Q: The target is a PH domain-containing protein from Desulfurococcaceae, possibly just one domain of it.

Target sequence: MSSDVEVRKRWVERMVRSAKKYHKICPYFDKKTLNCFIKQMKSSKIVKCDRDGKFDGCPIFNQYLEERFEWYKSTNNPLPMDFRDLTSVF

Starting minibinder: SEKSELEQLKNELIQLRKLLQKLEKQLKENGAGGDDDAGKEEREFLLRMIRRIQKRLERVEKRLREVYRRQRN

Folding the sequences together gives this model.
Amino acid sequence: MSSDVEVRKRWVERMVRSAKKYHKICPYFDKKTLNCFIKQMKSSKIVKCDRDGKFDGCPIFNQYLEERFEWYKSTNNPLPMDFRDLTSVF
Amino acid sequence: SEKSELEQLKNELIQLRKLLQKLEKQLKENGAGGDDDAGKEEREFLLRMIRRIQKRLERVEKRLREVYRRQRN
Repeated sequence: MSSDVEVRKRWVERMVRSAKKYHKICPYFDKKTLNCFIKQMKSSKIVKCDRDGKFDGCPIFNQYLEERFEWYKSTNNPLPMDFRDLTSVF
Repeated sequence: SEKSELEQLKNELIQLRKLLQKLEKQLKENGAGGDDDAGKEEREFLLRMIRRIQKRLERVEKRLREVYRRQRN
């Protein structure tokens, strides 16, 4: 029987894999300013991405997905199976 | 099913509206700041984020109307 931590990890991996089908560069990376939309959303601070828009292996992108997992769980909503079906912020 | 989808869409709408309000407040506060290139770049970034959130709001609202329409049948 899988733990909640293992379920979350597998779901995040699935979301990253599906995001890679649709995006070559981080969908939360602003190419004009090089800023990270996730950091702005979470901290209200304008902070540049330090990975040139590479989201595979990015701790900020992964943490965001983990927070979305917890949101679906806490609101008793079914987990989406594809990154495009995330109903969260942009 | 349909009740779960409705609840999910309502929760998404609440989250998006809160974020939009937060960004609009930040834009107003930063707009009082500088006219230099850095200040203009920050405002443009915030405006692009606001536009993305507005587009998402439109999709959520449209989906909500579709769900309500199905319930009336």

Where does the binder sit?

A: Its two helices cover the target's Phe37, Gln40, Met41, Trp71 and neighbouring loops, including the tail ending at Phe90. Every structure and outcome here is computed, with no binding measured. Each trial is compared with the template, the best design so far, initially this one.

Q: In binder helix 2, Glu42 touches target Ile46, Leu46 touches target Gln40 and Ile46, and Arg52 lies against target Phe37 and Phe90 while hydrogen-bonding to Pro27's backbone. Does E42R+L46G+R52H enhance binding?

A: No, it greatly reduces predicted binding, and no reliable pose emerges. Glycine may destabilize the helix and histidine lacks arginine's reach, but the effects can't be separated.

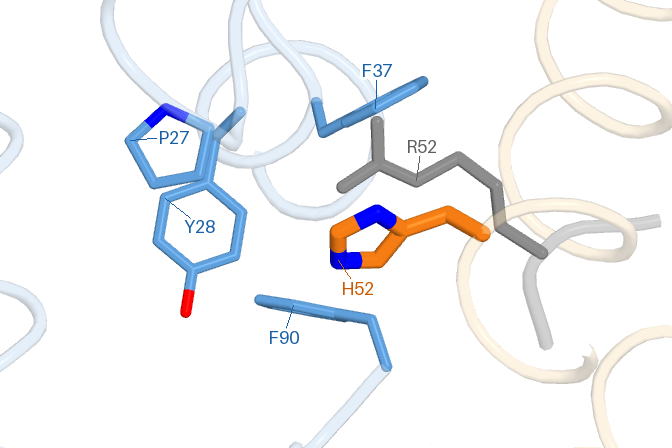
R52H near target Pro27, Tyr28, Phe37 and Phe90, with the old side chain gray, the new one orange and target residues blue. Throughout, dashed lines are the polar contacts of just the one model drawn; the description keeps to bonds found in a majority of the models.

Q: Binder Met49 nestles among target Phe37, Gln40, Met41 and Phe90, and binder Arg56 hydrogen-bonds to the backbone of target Thr87 and Ser88. Does M49H+R56T weaken or strengthen the association?

A: It weakens the modelled association, leaving the placement uncertain. Polar histidine may suit that greasy pocket poorly, and threonine is a poor helix former.

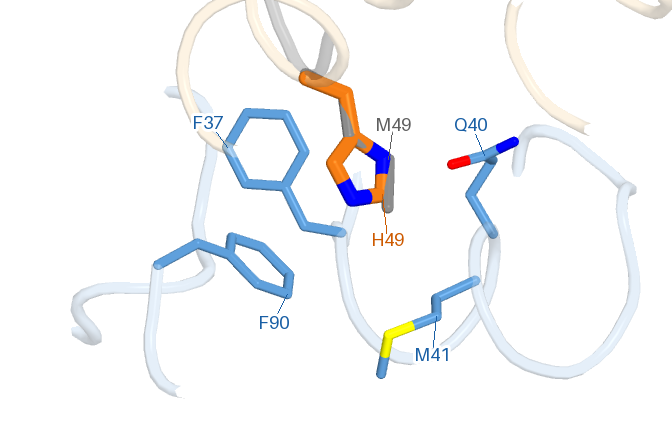
M49H among target Phe37, Gln40, Met41 and Phe90.

Q: Binder Leu46 contacts target Gln40 and Ile46, and binder Ile53 rests on target Phe90. Is L46I+I53L neutral for binding?

A: No, it's predicted to be detrimental. Leu53 still meets target Phe90, but the binder's new Ile46 only grazes target Gln40, and binder Leu19 and Leu23 lose packing. Side-chain branching probably matters here.

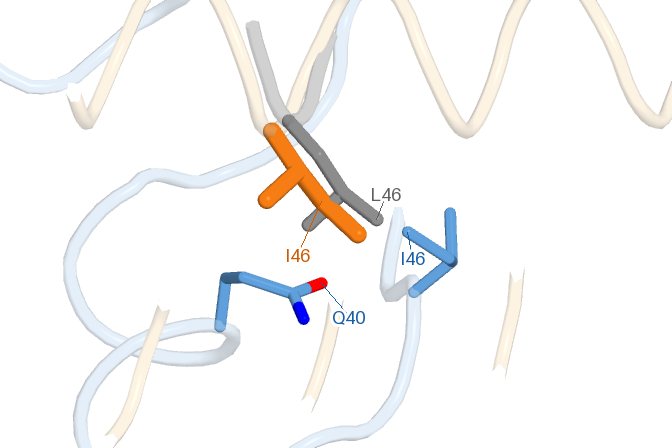
L46I beside target Gln40 and Ile46.

Q: Leu19, in binder helix 1, covers target Met41 and Val89, while binder Arg52 spans target Pro27, Phe37 and Phe90. After L19E+R52N, does the binder bind more or less avidly?

A: Much less avidly, the prediction suggests, with no dependable pose. Glutamate brings charge to a nonpolar patch, and asparagine is probably too short to replace arginine.

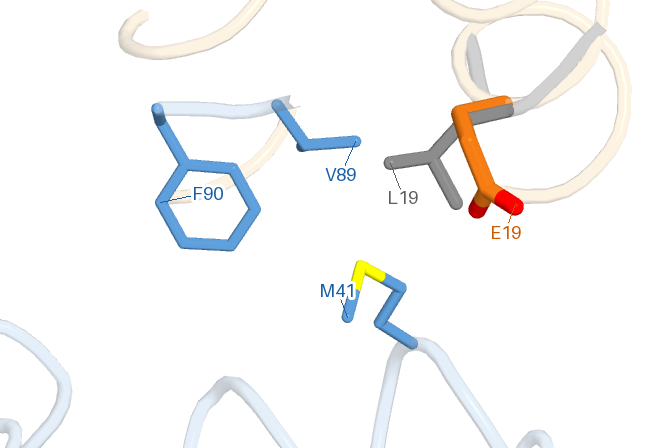
L19E laid onto the earlier pose, near target Met41, Val89 and Phe90.

Q: Binder Leu23 leans on target Gln40, a turn along from Leu19's contact with target Met41 and Val89. Would you expect L19E+L23Q to help engagement?

A: No, predicted engagement is about the same, so the template stays. Glu19 has no lasting contact, while Gln23 hydrogen-bonds to target Gln40 and Ser44. This points toward R52N as the previous trial's problem, unless Gln23 is compensating here.

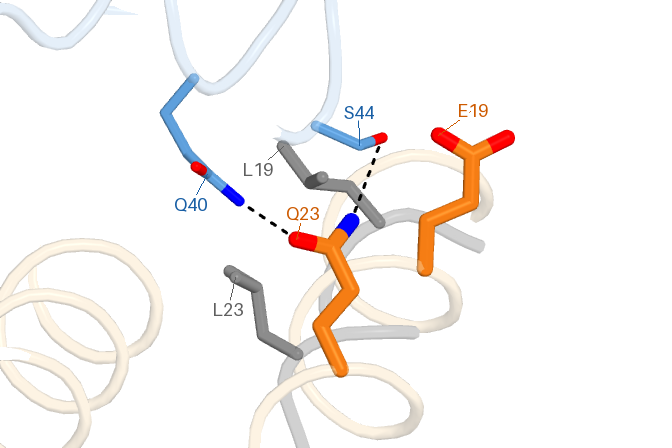
L19E+L23Q near target Gln40 and Ser44, with the old binder laid onto the new pose.

Q: Binder Ser4 brushes target Asn76, Asn77 and Pro78, and binder Arg56 bonds to the target backbone at Thr87 and Ser88. What's S4R+R56A likely to do to binding?

A: Likely enhance it, and this becomes the template. Arg4 reaches the backbone of target Asn76 with a hydrogen bond, while Ala56 just skims target Val89 and Phe90. Helix-friendly alanine may give the tail room, though either edit could explain the gain.

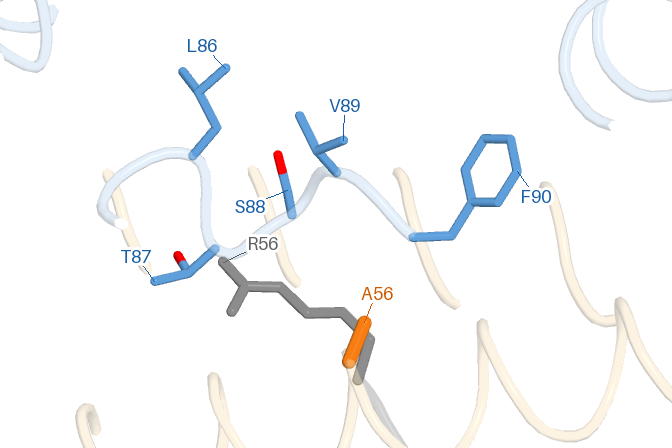
R56A beside the target's tail, Leu86 through Phe90.

Q: Binder Glu5 has no consistent contact, Glu41 grazes target Thr33, and Glu42 touches target Ile46. Does E5Q+E41S+E42A enhance binding?

A: No, predicted binding drops sharply, and the pose is unresolved. These sparse contacts don't explain it; removing three negative charges opposite a lysine-rich target may contribute.

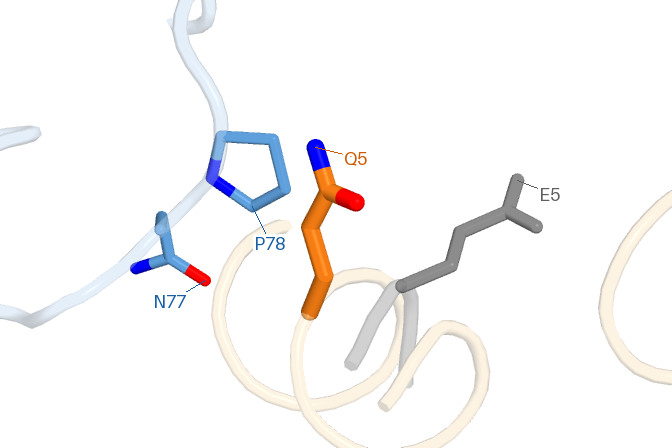
E5Q near target Asn77 and Pro78.

Q: Binder Glu41 skims target Thr33, and binder Arg52 joins target Pro27, Phe37 and Phe90. Does E41L+R52Y weaken or strengthen the association?

A: It weakens it greatly in the model, with no convincing placement. Tyrosine presumably can't reproduce arginine's flexible stem and charged tip, although E41L may share responsibility.

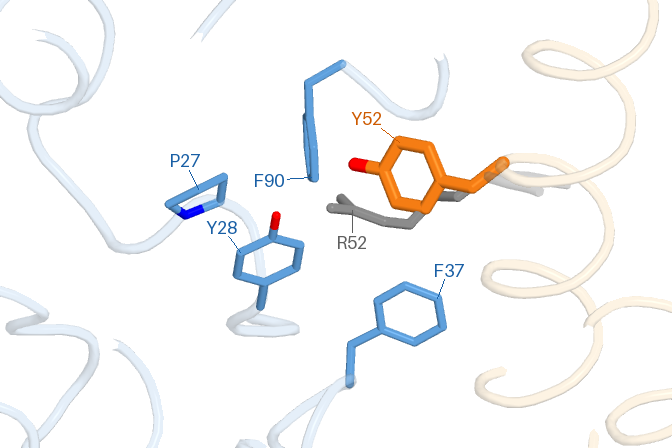
R52Y near target Pro27, Tyr28, Phe37 and Phe90.

Q: Binder Glu42 rests on target Ile46, and binder Arg48 forms a salt bridge with target Asp30, close to Lys32. Is E42M+R48K neutral?

A: No, it's predicted to be highly detrimental. The binder adopts a different pose, where neither new residue holds a contact. Lysine keeps the charge but lacks arginine's broad hydrogen-bonding head, which may matter.

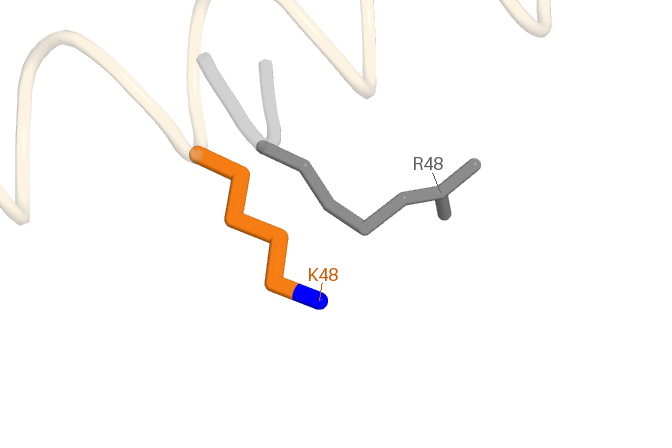
R48K with the old binder laid onto the new pose, and no target residue near enough to draw.

Q: Binder Gln26 hydrogen-bonds to target Gln40 and Ser44's backbone, while binder Leu57 has no regular partner. After Q26M+L57I, is binding more or less avid?

A: Less avid, going by the prediction. Met26 lies against the same target residues without those bonds, binder Lys22 loses its bond to target Ser44, and Ile57 stays uninvolved. This edge seems to prefer a polar partner.

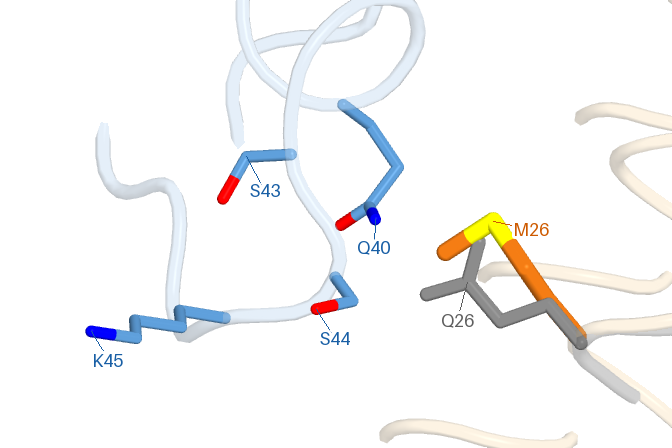
Q26M beside target Gln40, Ser43, Ser44 and Lys45.

Q: Binder Leu19 touches target Met41, and binder Arg48 pairs with target Asp30. Would you expect L19Y+R48K to help engagement?

A: No, it should hinder it severely. Lys48 keeps the salt bridge, but Tyr19 bonds to the backbone of target Ser43 and Ser44, the pose shifts, and binder Glu12 loses its salt bridge to target Arg68. The bulky ring may displace helix 1, though R48K also appeared in an earlier large loss.

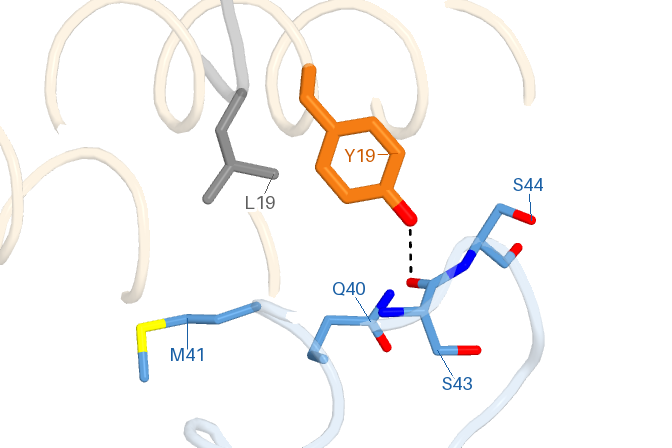
L19Y near target Gln40, Met41, Ser43 and Ser44, with the old binder laid onto the new pose.

Q: Binder Gln26 bonds to target Gln40 and Ser44, and binder Leu46 also touches that Gln40. What's Q26L+L46M likely to do?

A: Likely diminish binding. Met46 retains its contact, but Leu26 finds no stable partner, and binder Glu42 and Phe45 lose target Ile46. Again, lost hydrogen bonding at 26 is a plausible cause.

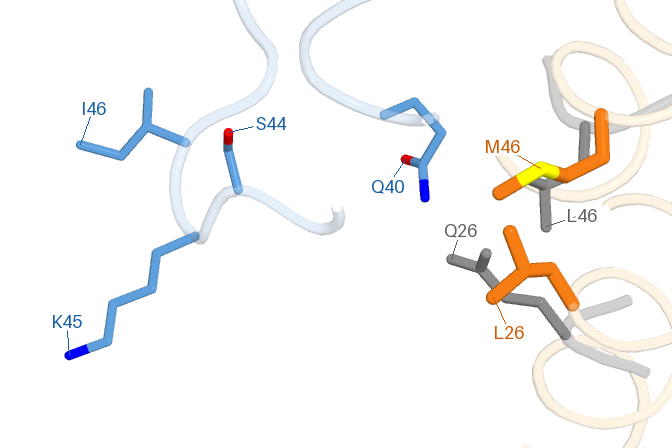
Q26L+L46M near target Gln40, Ser44, Lys45 and Ile46.

Q: Binder Glu7 makes no persistent contact, Leu16 touches target Ser88, and Phe45 fits among target Asp30, Asn35, Cys36, Phe37, Gln40 and Ile46. Does E7G+L16F+F45T enhance binding?

A: No, predicted binding falls steeply, without a trustworthy pose. Threonine probably leaves the ring's broad pocket underfilled, though the other edits may contribute.

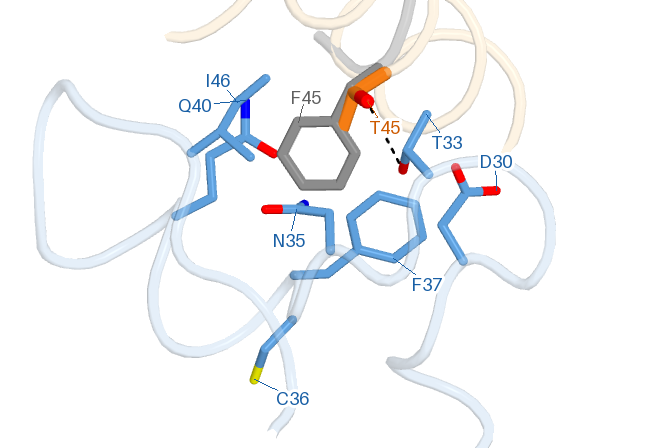
F45T among target Asp30, Asn35, Cys36, Phe37, Gln40 and Ile46.

Q: Binder Gln8 touches target Asn77, Glu41 grazes target Thr33, and Met49 sits among target Phe37, Gln40, Met41 and Phe90. Does Q8G+E41S+M49L weaken or strengthen the association?

A: It greatly strengthens the predicted association and becomes the template. Leu49 keeps target Phe37, Gln40 and Phe90, while Gly8 and Ser41 make only glancing contact. Binder Arg4 and Glu5 now bond to the backbone of target Ser74 and Thr75, respectively. Glycine may let helix 1 approach more closely and leucine may fit more snugly, but no edit is isolated.

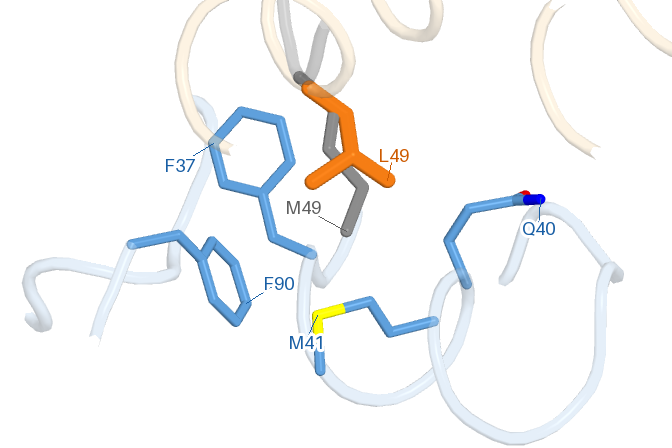
M49L among target Phe37, Gln40, Met41 and Phe90.

Q: Binder Glu12 now pairs with target Arg68 and hydrogen-bonds to Trp71 and Ser88, while binder Lys22 brushes target Ser44. Is E12D+K22Y neutral?

A: No, it's strongly detrimental in the prediction. Asp12 keeps those polar links and Tyr22 bonds to target Ser43, but binder Arg4 and Glu5 lose their backbone bonds. Shorter aspartate or bulkier tyrosine may pull helix 1 out of position.

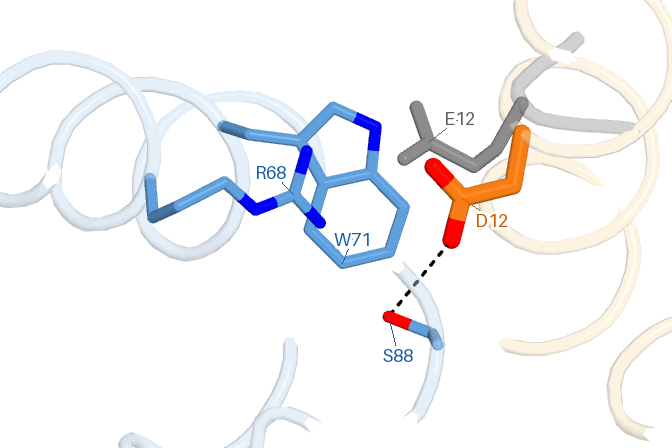
E12D beside target Arg68, Trp71 and Ser88.

Q: Binder Leu16 grazes target Ser88, Arg52 spans target Pro27, Phe37 and Phe90, and Arg63 skims target Asn77 and Pro78. After L16M+R52N+R63I, is binding more or less avid?

A: Far less avid, as modelled. The binder docks differently, and none of the new residues keeps a contact. Losing Arg52 is the likeliest cause, given the earlier replacements there.

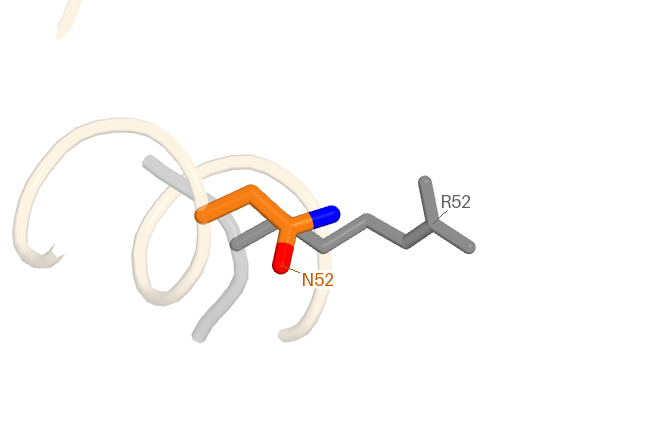
R52N with the old binder laid onto the new pose, and no target residue within drawing range.

Q: Binder Leu9 lies against target Trp71 and Asn77, while binder Ala32 has no settled contact. Would you expect L9W+A32K to help engagement?

A: No, it should hinder it greatly. Lys32 on the binder finds no partner, and Trp9 instead meets target Thr87, Ser88 and Phe90. The pose shifts, breaking the backbone bonds of binder Arg4 and Glu5. Tryptophan may be too large for leucine's niche.

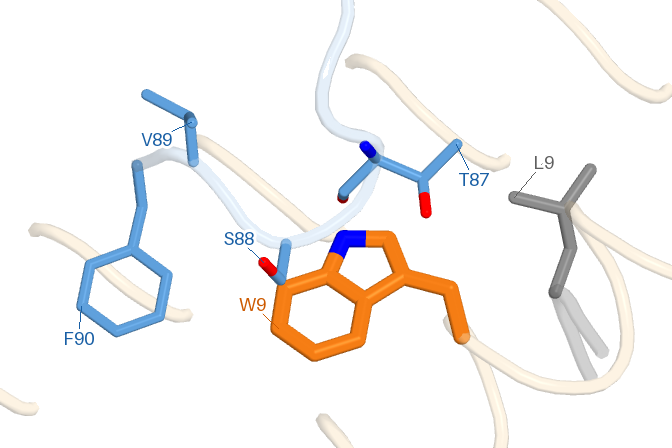
L9W near target Thr87 through Phe90, with the old binder laid onto the new pose.

Q: Binder Leu9 contacts target Trp71 and Asn77, Arg59 bonds to target Val89's backbone, and Arg63 brushes target Asn77 and Pro78. What's L9W+R59H+R63M likely to do?

A: Likely diminish binding a great deal. His59 and Met63 hold no contacts, and Trp9 meets target Arg68, Thr87 and Ser88. The pose shifts and the same backbone bonds vanish, further implicating tryptophan's bulk.

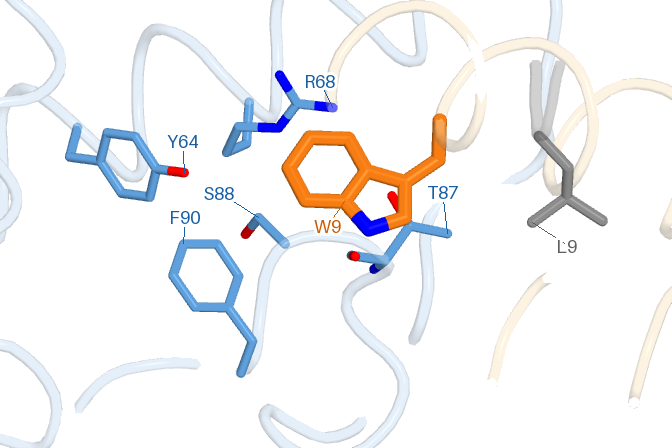
L9W near target Tyr64, Arg68, Thr87, Ser88 and Phe90, with the old binder laid onto the new pose.

Q: Binder Lys22 and Leu23 graze target Ser44 and Gln40, respectively, and binder Leu49 sits against target Phe37, Gln40 and Phe90. Does K22E+L23K+L49F enhance binding?

A: No, it sharply reduces predicted binding, and no clear pose remains. Phenylalanine may overfill the pocket, although the charge changes could also matter.

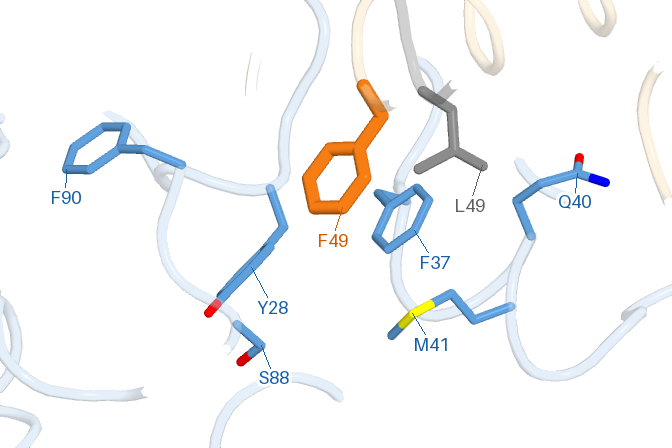
L49F among target Tyr28, Phe37, Gln40, Met41, Ser88 and Phe90.

Q: Which design is best overall?

A: The one carrying S4R+Q8G+E41S+M49L+R56A. Its predicted binding is far better than the start's, with a confidently modelled interface.

Final sequence: SEKRELEGLKNELIQLRKLLQKLEKQLKENGAGGDDDAGKSEREFLLRLIRRIQKALERVEKRLREVYRRQRN

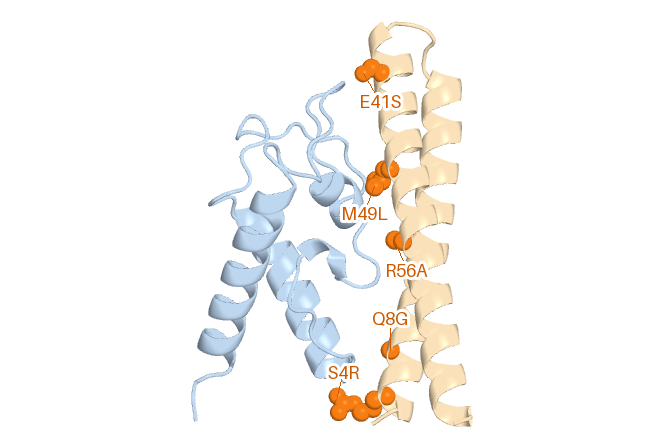
The final complex, with the target pale blue, the binder pale orange and side chains differing from the start as orange spheres.

Q: What does this target want from a binder?

A: The predictions favor a hydrophobic centre on helix 2, around target Phe37, Gln40 and Phe90: aromatic Phe45, with aliphatic Leu46, Leu49 and Ile53. Beside it, they favor long, positive side chains, with Arg48 reaching target Asp30 and Arg52 reaching Pro27's backbone. Small Ala56 and backbone-bonding Arg59 accompany the target's tail.

On helix 1, they favor Arg4 and Glu5 bonding to the target backbone at Ser74 and Thr75, tiny Gly8, medium-sized Leu9 against target Trp71, acidic Glu12 at target Arg68, and polar Gln26 at target Gln40 and Ser44.

They disfavor replacing binder Glu42, Phe45, Arg48 or Arg52, shortening Glu12, making position 26 nonpolar, and putting rings at 9, 19 or 49. Since every trial combines edits, these preferences are inferences, firmest where a pattern repeats.